Nanobody variants against an Lrp/AsnC family regulator

The target was an Lrp/AsnC family transcriptional regulator from Alphaproteobacteria, or possibly one domain of it: MNGLQIDATDRQILDLLGEDARLSNRSLARALGLAEGTIRARIRRLTERGLLRFTAITDNRQHGSPLLGFIRIQAEMRMVRDVGAQIVDIPEIRSLIVMLGRYNLLAIGLFADQQQFTDIAAGQIAVMPGILSFQTSIVTQSLKYNERMAKLGR

The starting binder was a nanobody of 125 residues: DVQLVESGGGLVQPGGSLRLSCAASGFTFSQYSMGWFRQAPGKEREFIGAIYNDPDYTYYADSEQGRFTISRDNSKNTLYLQMNSLRPEDTAVYYCAKTEGETENSREPEGYDYWGQGTLVTVSS

The site combined a target helix, from Thr118 to Val127, a strand, from Leu132 to Thr136, and a loop carrying Arg102 and Tyr103. Three tyrosines in the binder's CDR2 loop lay against the helix, while its CDR3 loop paired with the strand through backbone hydrogen bonds. Numbering here is sequential along each chain and follows no antibody scheme.

All structures and outcomes were computed rather than measured, with changes in binding read from how a structure prediction model scored each interface. Each variant was made from, and compared with, the best design so far, called the incumbent.

The first variant, p.Tyr57Phe, was predicted to weaken binding. The binder's Tyr57 had rested against Thr118, Asp119, Ala122 and Gly123 of the target helix and hydrogen-bonded to Asp119. Phenylalanine keeps the ring but lacks the hydroxyl, so losing that bond was a plausible cause, although the variant could not be placed reliably on the target.

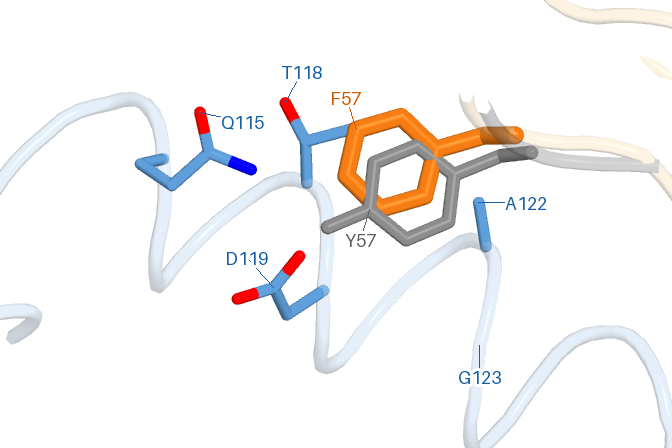
The p.Tyr57Phe substitution near target Thr118, Asp119 and Ala122, with the old side chain gray, the new one orange and target residues blue. These views use one predicted model apiece and draw its polar contacts as dashes; a bond that most other predictions lack is treated as absent in the text.

With p.Ser106Tyr, predicted affinity decreased sharply. The small CDR3 serine had sat against Ser133 of the target strand. No dependable binding geometry emerged for the tyrosine, whose ring may have been too bulky for a spot where the two backbones ran close together.

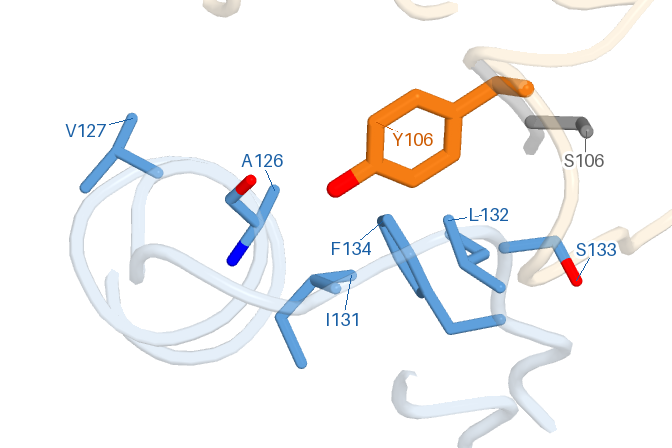
The p.Ser106Tyr variant laid onto the earlier design's pose, near target Leu132, Ser133 and Phe134.

The calculation disfavored p.Glu108Tyr. The binder's Glu108 had leaned on target Leu132. An aromatic ring might seem a natural partner for leucine, but the modelled complex was too uncertain to show any such pairing.

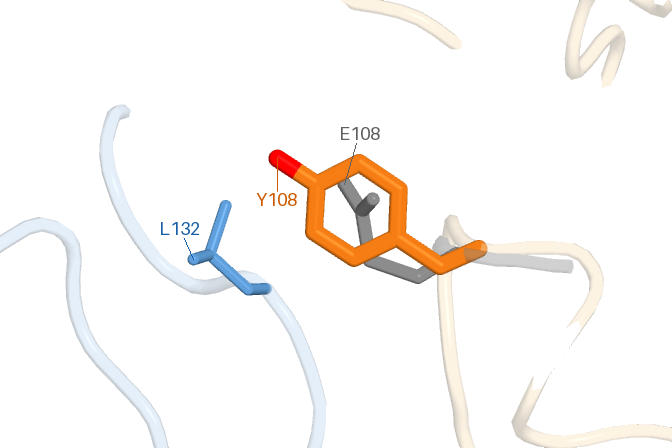
The p.Glu108Tyr substitution beside target Leu132.

Next came p.Arg107Ile, and the modelled interface deteriorated badly. The binder's Arg107 had hydrogen-bonded to the backbone of target Ala126 and Ile131, while touching Leu132 and pairing with its main chain. Isoleucine is shorter, and its side chain cannot donate hydrogen bonds, which may explain why no convincing pose was found.

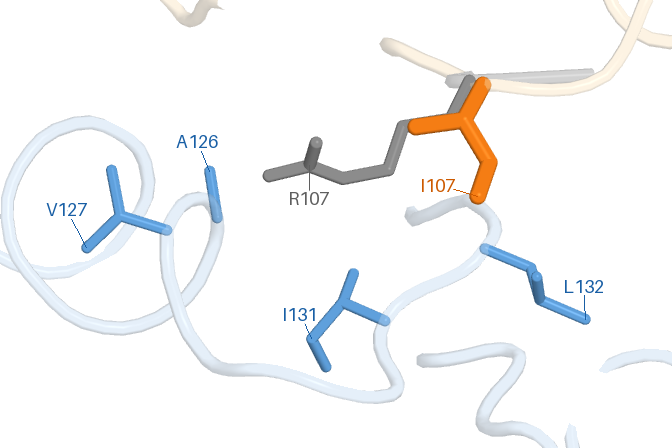
The p.Arg107Ile variant laid onto the earlier design's pose, with target Ala126, Ile131 and Leu132.

The p.Glu108Asp variant was far inferior by the score. Aspartate keeps the charge but has one methylene fewer to lay against target Leu132. This suggested that charge alone was not enough here, though without a trustworthy pose the size of the loss went unexplained.

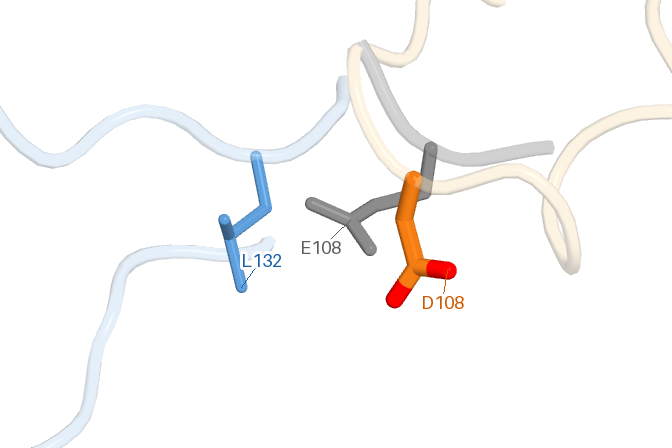
The p.Glu108Asp substitution next to target Leu132.

With p.Thr103Phe, predicted affinity increased. The binder's threonine had hydrogen-bonded to target Gln135 and touched Thr136. Phenylalanine gave up those contacts but kept the backbone pairing with Thr136 and added another backbone hydrogen bond to it. Elsewhere, binder Tyr52 gained a hydrogen bond to target Thr136, and binder Tyr52 and Asp54 both settled against target Thr118, while binder Glu104 lost its bond to Gln135. The ring had no clear partner, so the benefit may have come from a better seating of the surrounding loops. This variant became the incumbent.

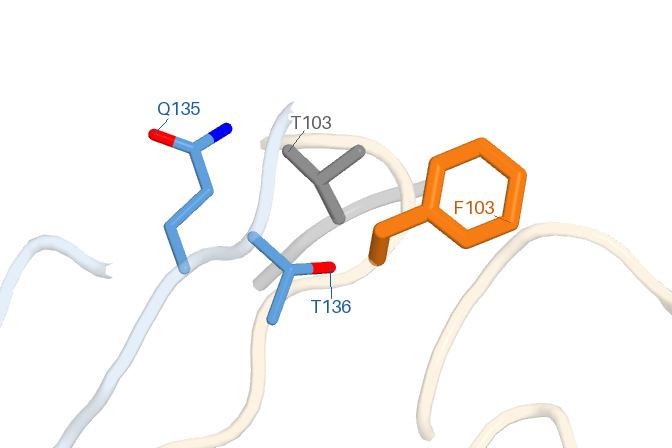
The p.Thr103Phe substitution with target Gln135 and Thr136.

On that background, p.Glu108Arg was predicted to weaken binding. It replaced the glutamate touching target Leu132 with a longer side chain of opposite charge. The binder's placement became uncertain, and the effects of size and charge could not be separated.

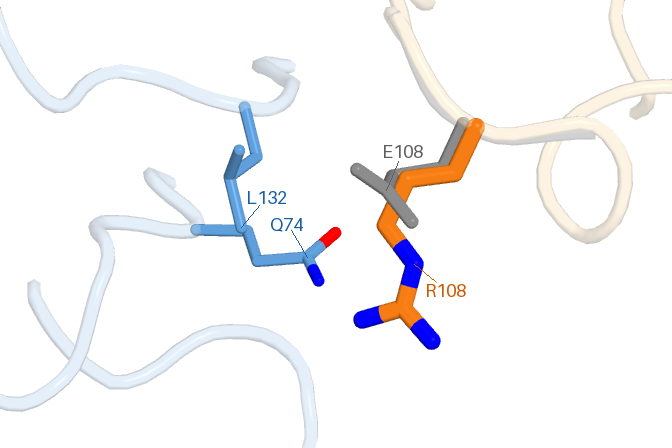
The p.Glu108Arg variant laid onto the earlier design's pose, near target Gln74 and Leu132.

The p.Ser106His variant was inferior by the score. Histidine stayed against target Ser133 and added a hydrogen bond to target Arg102. However, binder Glu104 lost its salt bridge to that arginine and its hydrogen bond to target Tyr103, while regaining one to target Gln135. The backbone of binder Glu102 also let go of Gln135. The larger side chain apparently cost its neighbors more than it contributed.

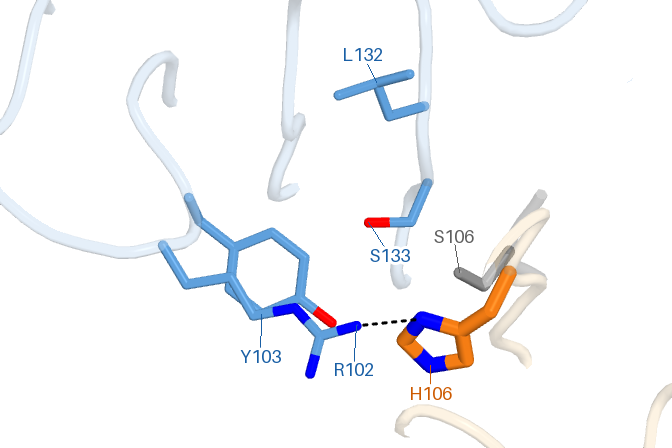
The p.Ser106His substitution among target Arg102, Tyr103 and Ser133.

The calculation strongly disfavored p.Glu104Arg. The binder's glutamate had formed a salt bridge with target Arg102, hydrogen-bonded to target Tyr103 and lain against Gln135. Arginine would bring a positive charge toward another one, a likely source of repulsion, though there was no reliable structure to confirm it.

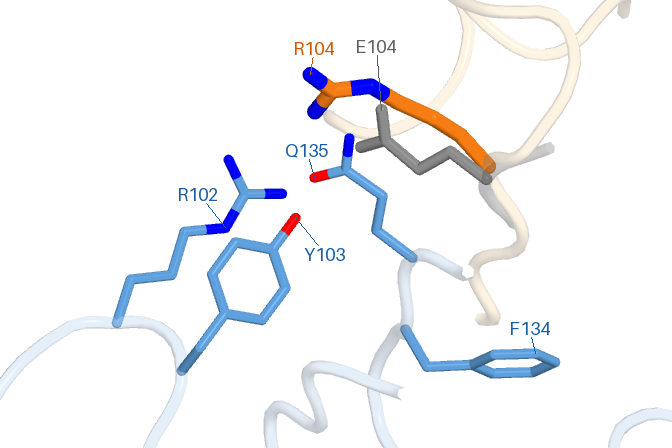
The p.Glu104Arg substitution with target Arg102, Tyr103 and Gln135.

In CDR2, p.Tyr52Leu made the modelled interface deteriorate. The tyrosine had spanned the target's helix and strand, touching Thr118, Ala122 and Phe134 and hydrogen-bonding to Thr136. Leucine reached only Phe134. Binder Tyr59 picked up a contact with target Ala122, but binder Asp54, Glu102 and Glu104 all lost interactions. Bridging the site seemed to take the reach of the ring and its hydroxyl.

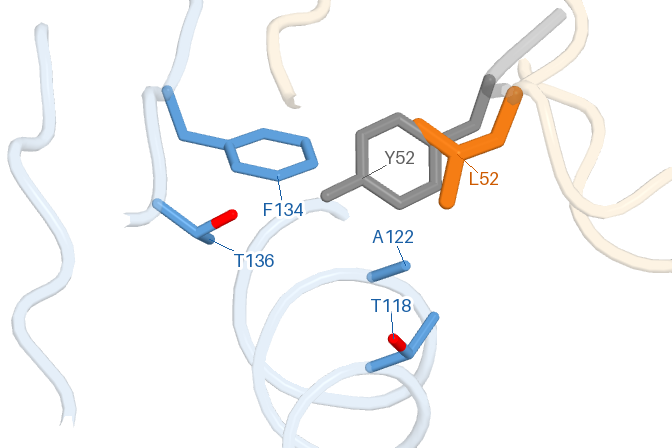
The p.Tyr52Leu substitution with target Thr118, Ala122, Phe134 and Thr136.

Predicted affinity decreased with p.Tyr59Gly. The binder's Tyr59 had covered target Ala126 and Val127 and hydrogen-bonded to the backbone of Ala122. Glycine made no lasting contact, presumably leaving that hydrophobic patch uncovered. Binder Arg107 also lost its bond to the backbone of target Ile131.

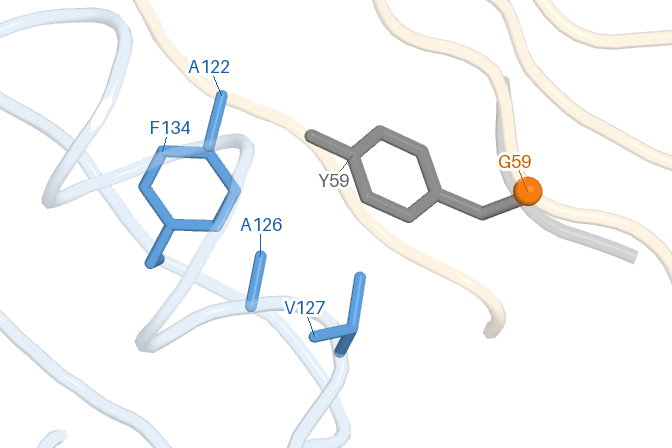
The p.Tyr59Gly substitution near target Ala122, Ala126 and Val127.

The p.Ser106Thr variant was superior by the score. Threonine kept the contact with target Ser133 and added a hydrogen bond to it, although binder Arg107 lost its bond to the target's Ile131 backbone. The extra methyl group may have oriented the hydroxyl without the bulk of histidine or tyrosine. This substitution joined p.Thr103Phe in the incumbent.

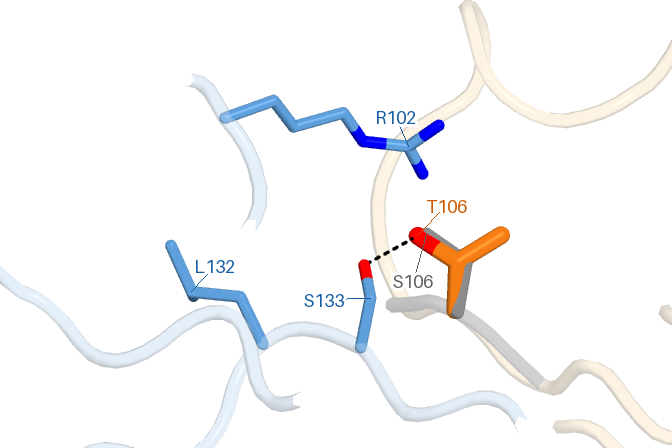
The p.Ser106Thr substitution with target Arg102, Leu132 and Ser133.

The next variant, p.Asp56Lys, was predicted to strengthen binding. The CDR2 aspartate had made no persistent contact, whereas lysine formed a salt bridge with target Asp119. That attraction apparently outweighed the approach of binder Asp54 to the same negative charge. The substitution was carried forward with the other two.

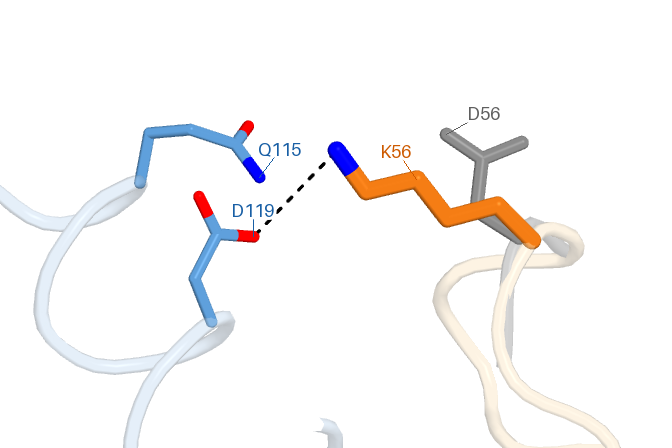
The p.Asp56Lys substitution near target Gln115 and Asp119.

With p.Glu104Asp, the modelled interface deteriorated markedly. Aspartate still touched target Gln135, but lost the links to target Arg102 and Tyr103 and bonded to the Thr136 backbone instead. The binder shifted: its Phe103 met target Gln114 and Phe117 and its Asn53 bonded to Thr118, while its Tyr52 and Asp54 left Thr118, and Tyr52 lost the bond to Thr136. The shorter acid probably could not reach the target loop.

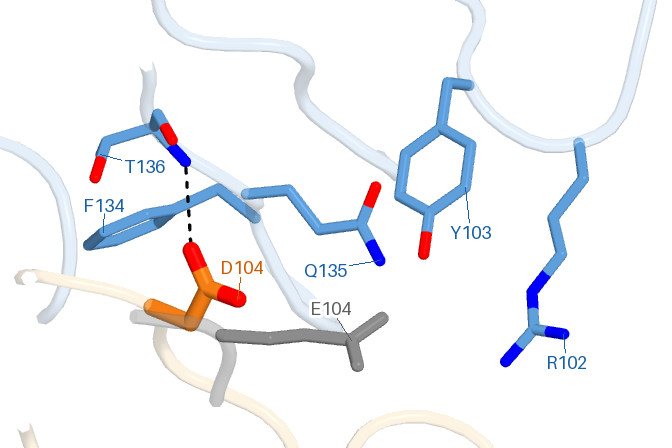
The p.Glu104Asp substitution with target Arg102, Tyr103, Gln135 and Thr136.

The calculation disfavored p.Glu104Val. Valine remained against target Gln135 but had no polar group for target Arg102 or Tyr103. Binder Glu100 took over the salt bridge to that arginine, perhaps cushioning the loss. Binder Arg107 also regained its bond to target Ile131, while binder Tyr59 lost touch with target Phe134.

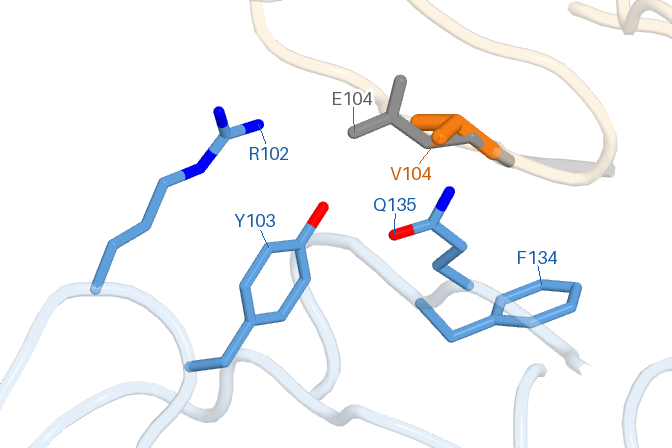
The p.Glu104Val substitution beside target Arg102, Tyr103 and Gln135.

For p.Glu104Asn, predicted affinity decreased steeply. Like aspartate, asparagine stayed on target Gln135 and traded the loop contacts for a bond to the Thr136 backbone. The binder again moved, bringing its Phe103 against target Phe117 and Thr136 and giving up the same Tyr52 and Asp54 contacts. Short polar side chains may have fared worse than valine because their new hydrogen bond encouraged a poorer pose.

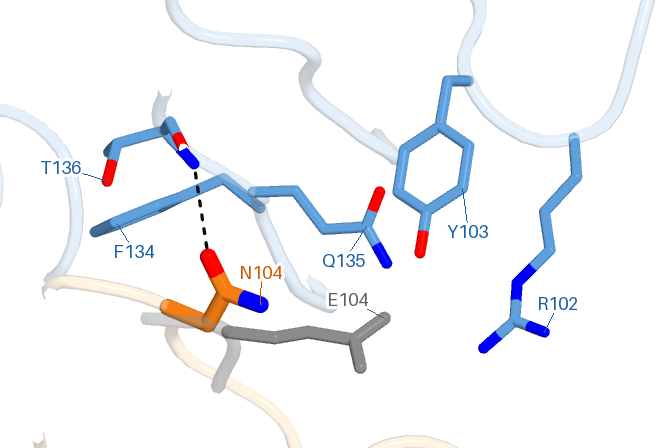
The p.Glu104Asn substitution among target Arg102, Tyr103, Gln135 and Thr136.

The best design overall, p.Asp56Lys/p.Thr103Phe/p.Ser106Thr, was far superior to the start by the score and had a confidently modelled interface. Its sequence was: DVQLVESGGGLVQPGGSLRLSCAASGFTFSQYSMGWFRQAPGKEREFIGAIYNDPKYTYYADSEQGRFTISRDNSKNTLYLQMNSLRPEDTAVYYCAKTEGEFENTREPEGYDYWGQGTLVTVSS

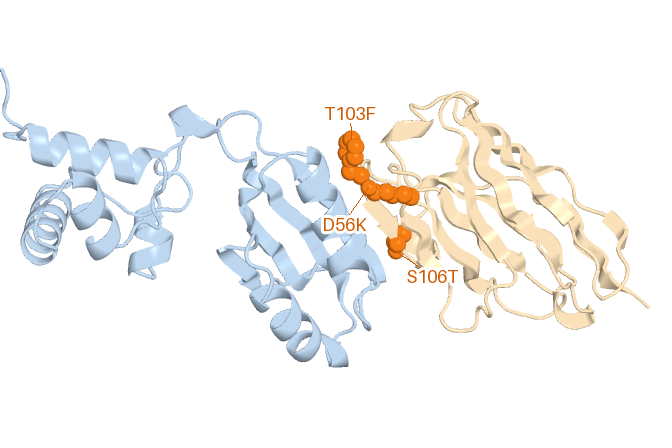
The final complex, with the target pale blue, the binder pale orange and side chains that differ from the start as orange spheres.

Against the target helix, the predictions favored tyrosines at binder positions 52, 57 and 59, each combining ring packing with a hydrogen bond, and a lysine at 56 to meet target Asp119. Along the target strand, they favored backbone pairing through binder residues 103, 105 and 107, with phenylalanine preferred to threonine at 103 and a compact hydroxyl side chain, best of all threonine, at 106. Position 104 called for both the length and the negative charge of glutamate to engage target Arg102 and Tyr103.

The calculation also preferred arginine at binder position 107, although only its backbone bond remained in the final model, and glutamate at 108, which ended up hydrogen-bonded to target Gln74. By these predictions, the changes to avoid were trimming the CDR2 tyrosines, putting a ring at 106, replacing Arg107 with isoleucine, and shortening or reversing the charge of the glutamates at 104 and 108.